Designing a minibinder against a LURP-one-related protein

The chemical problem at this site was how to cover a greasy, irregular surface with a small helical protein. The target, a LURP-one-related family protein from Neobacillus, presented leucines, isoleucines and a phenylalanine on its loops and a helical segment, with lysines among them. Nonpolar groups like these gain from being shielded from water, whereas charged groups and exposed backbone need polar partners if they are buried. The structures and outcomes described here all came from computational prediction and assessment of the interface, with nothing measured.

The target sequence, possibly one domain of a larger protein, was: MQKVHEFDFNSTLLDIKKQTIIDVITGQEIRIEPKISFPAAKFVFTDQIHTYKGISTKEKSNLLKNTFKIVDATENLTAKISELSVYQKKSVFKELDFLYKEKNYRVKTSLAYKNIELKDGDNLILKAERSSSTIKGIIGLKNYKVSIYNSLNMEFLLWVAVFKGIHLLIQE

The starting binder, 76 residues long, was: MKLSQEEKWFLYQMAKLFKKVMKSAKKLKKKGKLTKDTIDFLLDISDEALPTDDPKYKRYKKLFMKILKKEIKKVQ

Predicted complex (target, then binder):
Amino acid sequence: MQKVHEFDFNSTLLDIKKQTIIDVITGQEIRIEPKISFPAAKFVFTDQIHTYKGISTKEKSNLLKNTFKIVDATENLTAKISELSVYQKKSVFKELDFLYKEKNYRVKTSLAYKNIELKDGDNLILKAERSSSTIKGIIGLKNYKVSIYNSLNMEFLLWVAVFKGIHLLIQE
Amino acid sequence: MKLSQEEKWFLYQMAKLFKKVMKSAKKLKKKGKLTKDTIDFLLDISDEALPTDDPKYKRYKKLFMKILKKEIKKVQ
Repeated sequence: MQKVHEFDFNSTLLDIKKQTIIDVITGQEIRIEPKISFPAAKFVFTDQIHTYKGISTKEKSNLLKNTFKIVDATENLTAKISELSVYQKKSVFKELDFLYKEKNYRVKTSLAYKNIELKDGDNLILKAERSSSTIKGIIGLKNYKVSIYNSLNMEFLLWVAVFKGIHLLIQE
Repeated sequence: MKLSQEEKWFLYQMAKLFKKVMKSAKKLKKKGKLTKDTIDFLLDISDEALPTDDPKYKRYKKLFMKILKKEIKKVQ
């Protein structure tokens, strides 16, 4: 399978530092800017042409599941990543729901979040592989090499926002 | 006393970091890996996690790091 995007995603202990994500394949550069915000965490994602905002929330009426909503410059919902409710849980490994253009995709993880996969049926869309480090792993630093094999006609900017949301939701 | 929104946010982030670091120290201890080298590493990544461009926050961060180091050593 041929990669259409590839990037490193490195965490810090807090999500409050600006990050720059570089697509190794296309050279595109995305800036992630955390905003001063309480209690919800907010982020701005930009490639200097377009902007998305990401907002981390809890859905109180839906069994307190965590979500990450991605909105465009006009505040329209573009994508959403959510924890599964207690009633939706099918596996001992964490799974997330990814909503994009009225279609739900399933994000699946493996033991200790070593692998993250997003598929459409049998077709692999995204795979993230965790960097091996015993000490960093114990501390909870989750660094990934992320490969995208099908863009879903999404710009790279939006993929970075989506992966930030996935990354935030697996850190619990 | 009246704290700005930025000051409140920074204090919140320090409290959050303290909680995460202490949890990590306890995990390292449980696995027999809370050594001088891993304590130094944990302190280094904690220092990197808190931005300090503003001299006011630099002073708060310095005090925070001193307290954090002391508390980690109590777990050891």

The binder's first helix ran across the site. Its Glu6, Trp9 and Tyr12 lay over the target's Ile36 and Phe38, its Gln13, Lys16 and Leu17 met the target's Leu13, Leu14 and Ile16, and its Lys20 formed a hydrogen bond to the target's Leu13 backbone. The far end of that helix, the following loop and the second helix gathered around the target's Ile135, Ile138 and Ile139. Each mutant was made from the best design so far, the incumbent, and compared with it. All mutations were in the binder.

The first mutant combined Lys16His and Ser24Gly, and predicted binding was essentially unchanged. Both lie in the first helix. Histidine rested against the target's Leu14 as lysine had. Glycine gave up the serine's hydrogen bond to the target's Ile139 backbone and only grazed that residue, which suggested that the bond was dispensable, unless the histidine compensated. The starting design remained the incumbent.

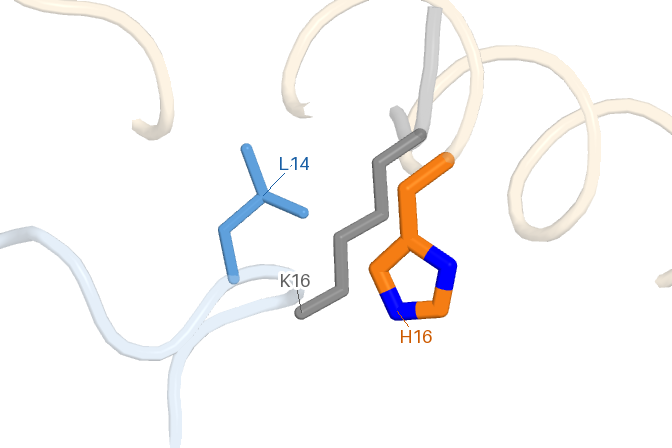
Lys16His beside the target's Leu14, with the old side chain gray, the new one orange and target residues blue. Dashes in these pictures mark polar contacts in a single prediction; the discussion ignores those that don't recur across predictions.

With Leu17Met and Leu42His, computed binding went down. Methionine still reached the target's Leu13 and Leu14, and histidine, in the second helix, still met its Ile139. However, the binder's Leu28, Lys31 and Lys33 each lost a contact with the target's isoleucine cluster, while its Lys8 and Trp9 gained contacts at the opposite end. The binder may have tilted, though neither mutation could be blamed alone.

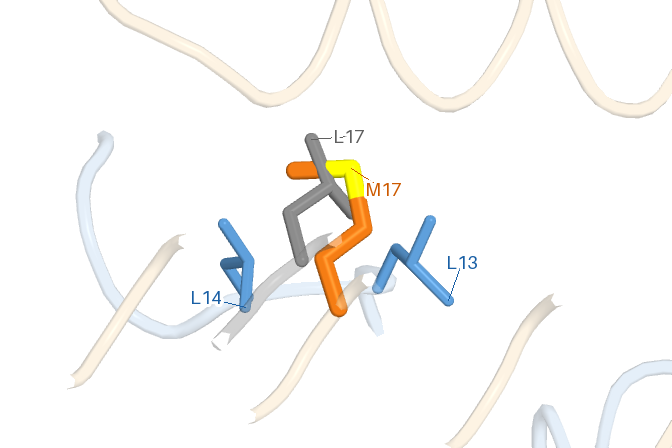
Leu17Met with the target's Leu13 and Leu14.

Gln13Leu reduced predicted binding. Glutamine had lain against the target's Ile16, and leucine touched both Ile16 and Leu14, an apparently good match of nonpolar groups. Elsewhere, the binder's Glu48 exchanged a backbone hydrogen bond with the target's Lys17 for a salt bridge. These contacts did not clearly explain the decline, but added hydrophobic contact was evidently no guarantee of a gain.

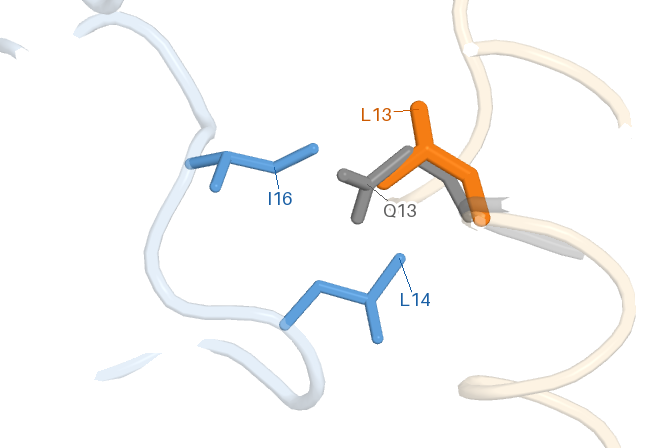
Gln13Leu with the target's Leu14 and Ile16.

Computed binding fell for Leu17Ile with Lys31Val. Isoleucine kept the contacts with the target's Leu13 and Leu14, but valine, late in the first helix, scarcely reached the target's Ile138, on which the long lysine had rested. Both new residues branch at the beta carbon, which suits a helix less well, so either poorer geometry or lost reach could have been responsible.

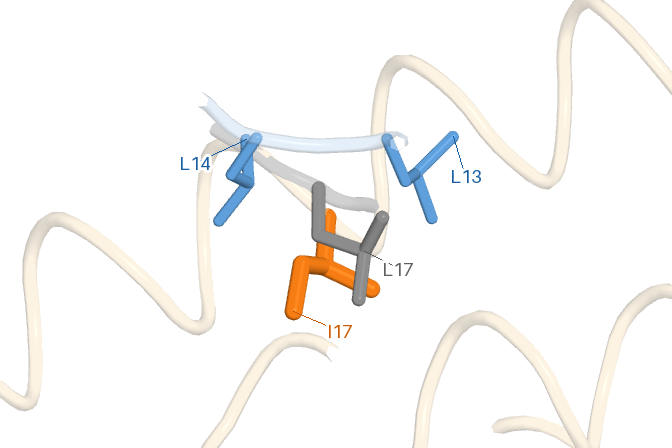
Leu17Ile with the target's Leu13 and Leu14.

Lys33Arg left predicted binding about where it was. In the loop after the first helix, lysine had touched the target's Ile135 and Ile138, while arginine touched Ile135 and Thr134. One long, positive side chain seemed as acceptable as the other, and the incumbent stayed.

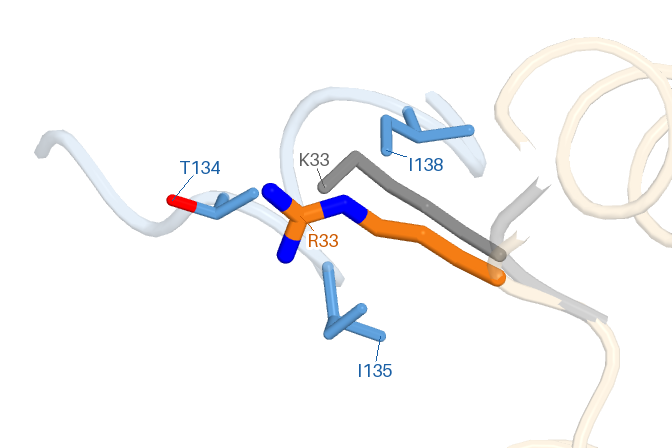
Lys33Arg with the target's Thr134, Ile135 and Ile138.

Leu42Lys made no appreciable difference to computed binding and was not kept. Lysine took over the leucine's contact with the target's Ile139, presumably using its hydrocarbon stem while its charge stayed in water. The binder's Thr38 and Phe41 lost the target's Ile135, but new contacts formed elsewhere, including one between the binder's Lys8 and the target's Phe38.

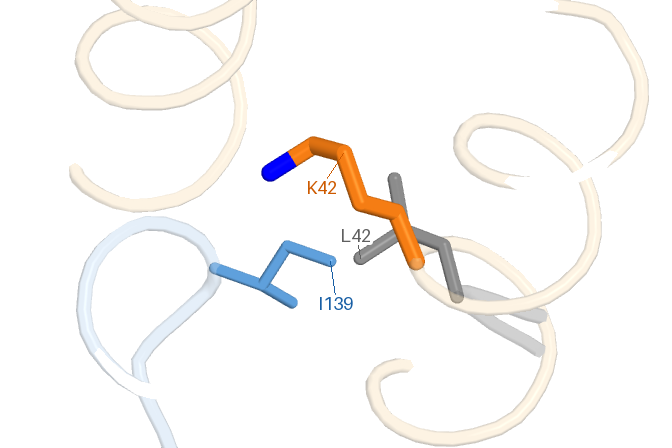
Leu42Lys beside the target's Ile139.

Predicted binding was reduced by Lys27Arg together with Leu28Pro. Lysine had only brushed the target's Ile138, whereas leucine had covered both Ile138 and Ile139, and neither replacement held a steady contact. The hydrogen bond from the binder's Lys20 also disappeared. Proline lacks the amide hydrogen that a helix needs, making it the likelier culprit, although the pair was not separated.

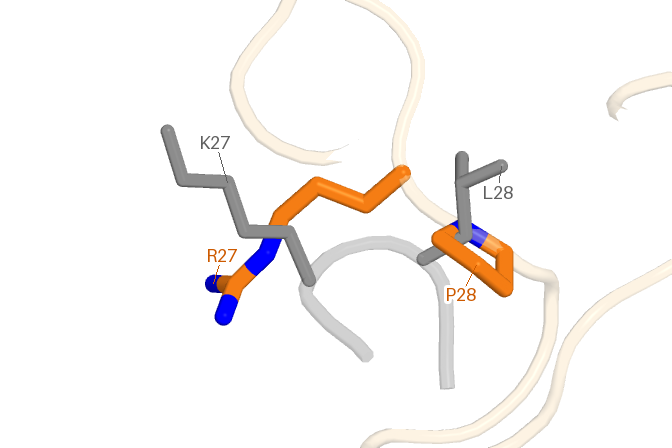
Leu28Pro and Lys27Arg, with the old binder superimposed on the new pose and no target residue near enough to draw.

Ile45Gln improved predicted binding, and this mutant became the incumbent. From the second helix, isoleucine had contacted the target's Leu13 and Ile139. Glutamine kept both and also met Leu141. A polar residue can lay its methylene groups against a nonpolar surface while its amide remains solvated, and the wider coverage was a plausible source of the gain.

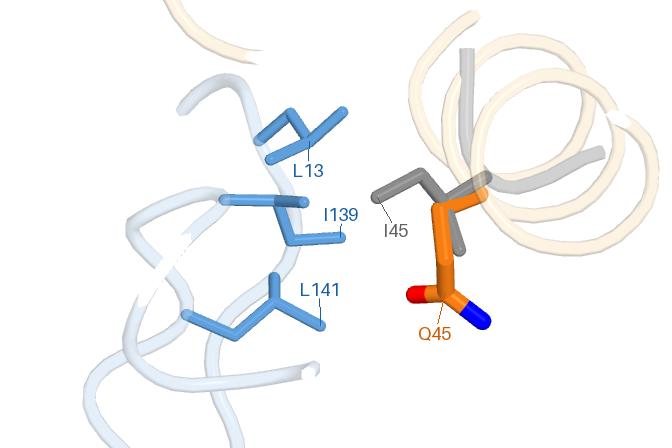
Ile45Gln among the target's Leu13, Ile139 and Leu141.

For Gln13Asn with Gln45Val, computed binding held level, so the glutamines stayed. Asparagine preserved the contact with the target's Ile16, and valine touched the target's Leu13, Ile139 and Leu141, just as glutamine had. Since valine is short and nonpolar, neither length nor an amide seemed essential at position 45. What the two residues shared, and isoleucine lacked, was contact with Leu141.

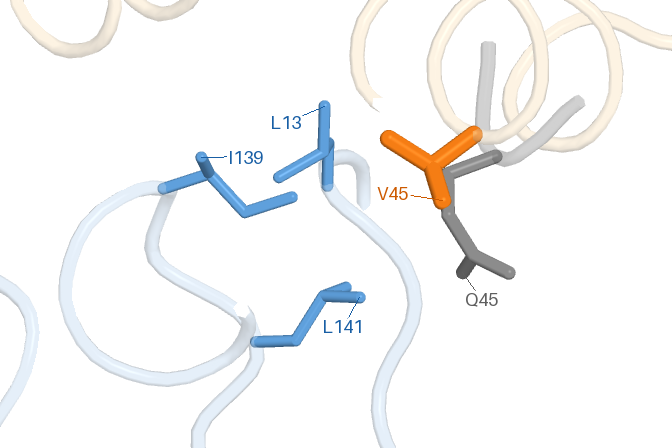
Gln45Val among the target's Leu13, Ile139 and Leu141.

Predicted binding was about the same with Pro51Ala, which was not carried forward. Proline, in the loop after the second helix, had leaned on the target's Ile16, and alanine made no lasting contact. Among several other shifts, the binder's Leu50 picked up the target's Leu14, perhaps offsetting the loss.

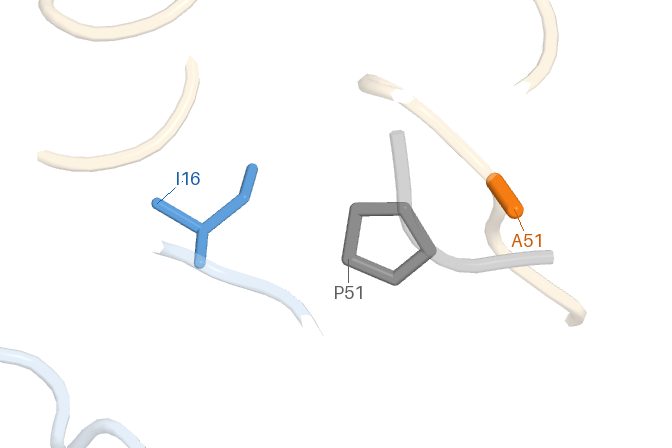
Pro51Ala near the target's Ile16.

Leu17Glu with Lys31Tyr sent computed binding sharply down. The original residues had met the target's Leu13 and Leu14 and its Ile138, respectively, but the mutant could not be placed reliably on the target, so its contacts were unknown. Burying a carboxylate against leucines would be costly and was a reasonable explanation, though the tyrosine may have contributed.

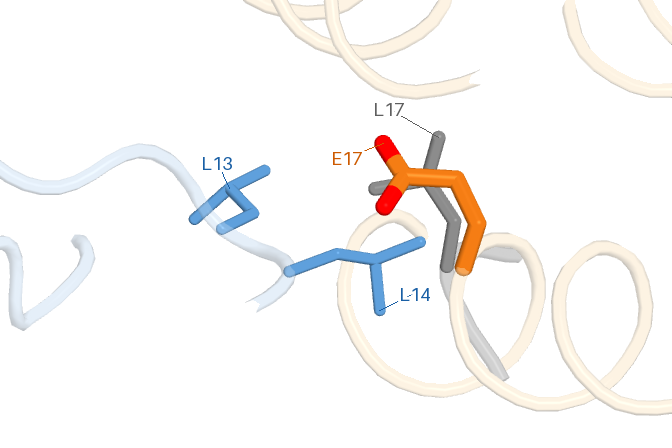
Leu17Glu with the target's Leu13 and Leu14.

Computed binding went up with Ser24Ala and Glu48Asp, and both entered the incumbent. Alanine stayed against the target's Ile139 without the serine's hydrogen bond. Aspartate, in the second helix, kept the backbone hydrogen bond and salt bridge that glutamate was by then making with the target's Lys17. No added contact explained the gain. Alanine favors helices and aspartate has less flexibility to lose on binding, so either could have helped.

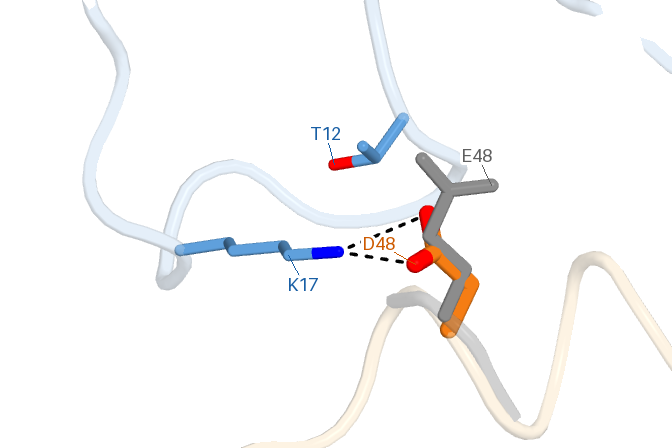
Glu48Asp with the target's Thr12 and Lys17.

The pair Lys33Leu and Tyr57Leu improved predicted binding and was adopted. In the incumbent, the loop lysine only skimmed the target's Ile135 and Ile138, whereas leucine settled against Ile135, a natural nonpolar pairing. Position 57, in the third helix, had no consistent target contact before or after, but might have acted through the binder's fold. The binder's Trp9 also gained the target's Phe38. The credit belonged to the two mutations jointly.

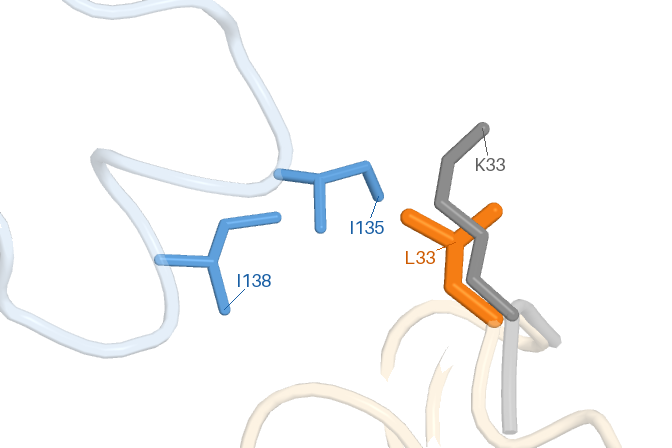
Lys33Leu with the target's Ile135 and Ile138.

Phe41Leu with Ala49Arg lowered computed binding. In the second helix, the phenylalanine had spanned the target's Ile135, Lys136 and Ile139, while leucine reached only Ile139. The small alanine had nestled against the target's Leu13 and Leu14, while arginine left them and barely met its Ile16. The salt bridge from the binder's Asp48 was lost too. One residue was probably too small for its place and the other too large and charged, though their effects were not separated.

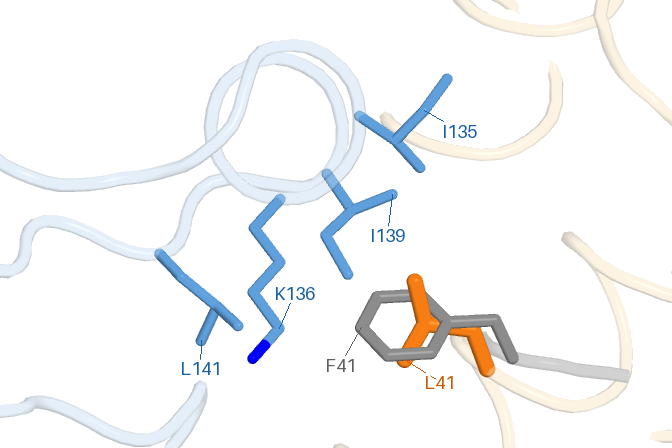
Phe41Leu with the target's Ile135, Lys136, Ile139 and Leu141.

Predicted binding was greatly reduced by Leu17Val alone. Valine kept the target's Leu14 but no longer reached its Leu13. The binder's Ala49 also lost the target's Leu14, and its Leu28 lost the target's Ile139. Removing one carbon and moving the branch point thus appeared to unsettle the wider interface. Together with the methionine, isoleucine and glutamate mutants, this pointed to a need for leucine's particular shape as well as its hydrophobicity.

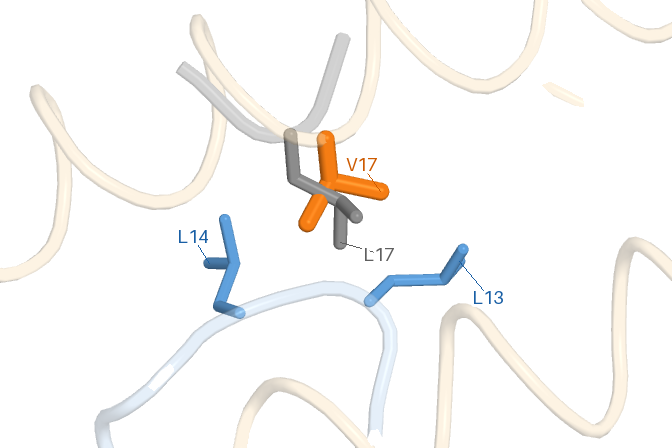
Leu17Val with the target's Leu13 and Leu14.

With Leu28Gln, computed binding dropped steeply. Glutamine retained the target's Ile138 but lost Ile139. The binder's Lys31 came away from the target's Ile138, and its Leu33 and Thr38 from Ile135. New contacts by the binder's Lys8 and Trp9, including a hydrogen bond to the target's Ser37 backbone, did not make up for this. As the proline mutant had hinted, leucine here seemed to secure this whole end of the interface.

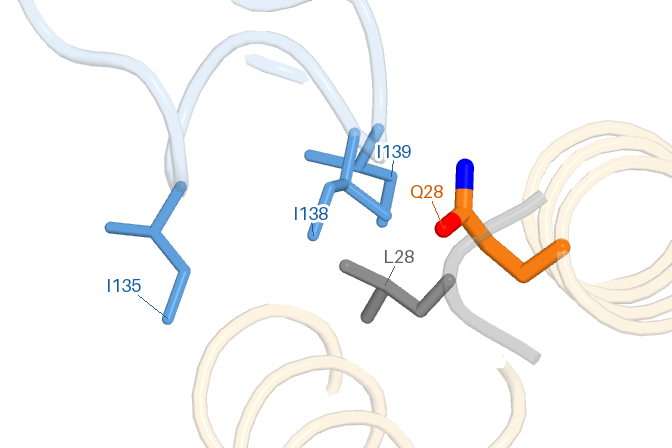
Leu28Gln with the target's Ile135, Ile138 and Ile139.

The best design overall carried Ser24Ala, Lys33Leu, Ile45Gln, Glu48Asp and Tyr57Leu. Its predicted binding was greatly improved over the start, and its interface was modelled with confidence.

Its sequence was: MKLSQEEKWFLYQMAKLFKKVMKAAKKLKKKGLLTKDTIDFLLDQSDDALPTDDPKLKRYKKLFMKILKKEIKKVQ

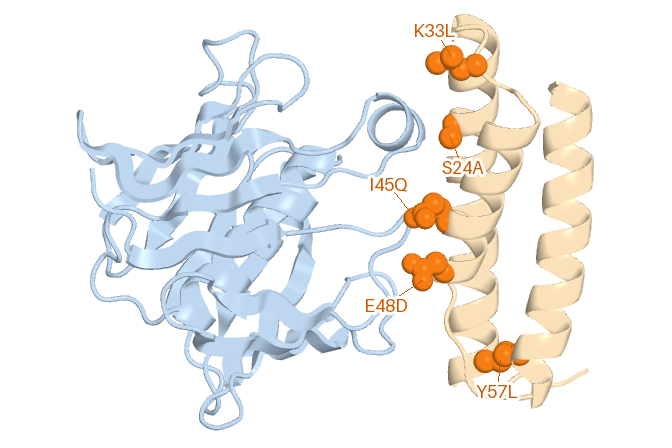
The whole final complex, with the target pale blue, the binder pale orange and side chains that differ from the start as orange spheres.

The predictions favored a binder anchored by two leucines, Leu17 against the target's Leu13 and Leu14, and Leu28 against its Ile138 and Ile139. On the weaker evidence of paired mutations, they also favored a broad aromatic side chain at binder position 41, alanines at 24 and 49, leucine at 33 beside the target's Ile135, and aspartate at 48 facing its Lys17. Position 45 did best with a residue that touched the target's Leu141, as glutamine and valine did. The binder's Trp9 and Tyr12 covered the target's Phe38 in the final model but were never varied, while positions 16, 42 and 51 tolerated the particular changes His, Lys and Ala. The things to avoid, by these predictions, were shortening or reshaping Leu17, putting a polar residue or proline in place of Leu28, and placing leucine at binder position 13, where the polar glutamine and asparagine both served.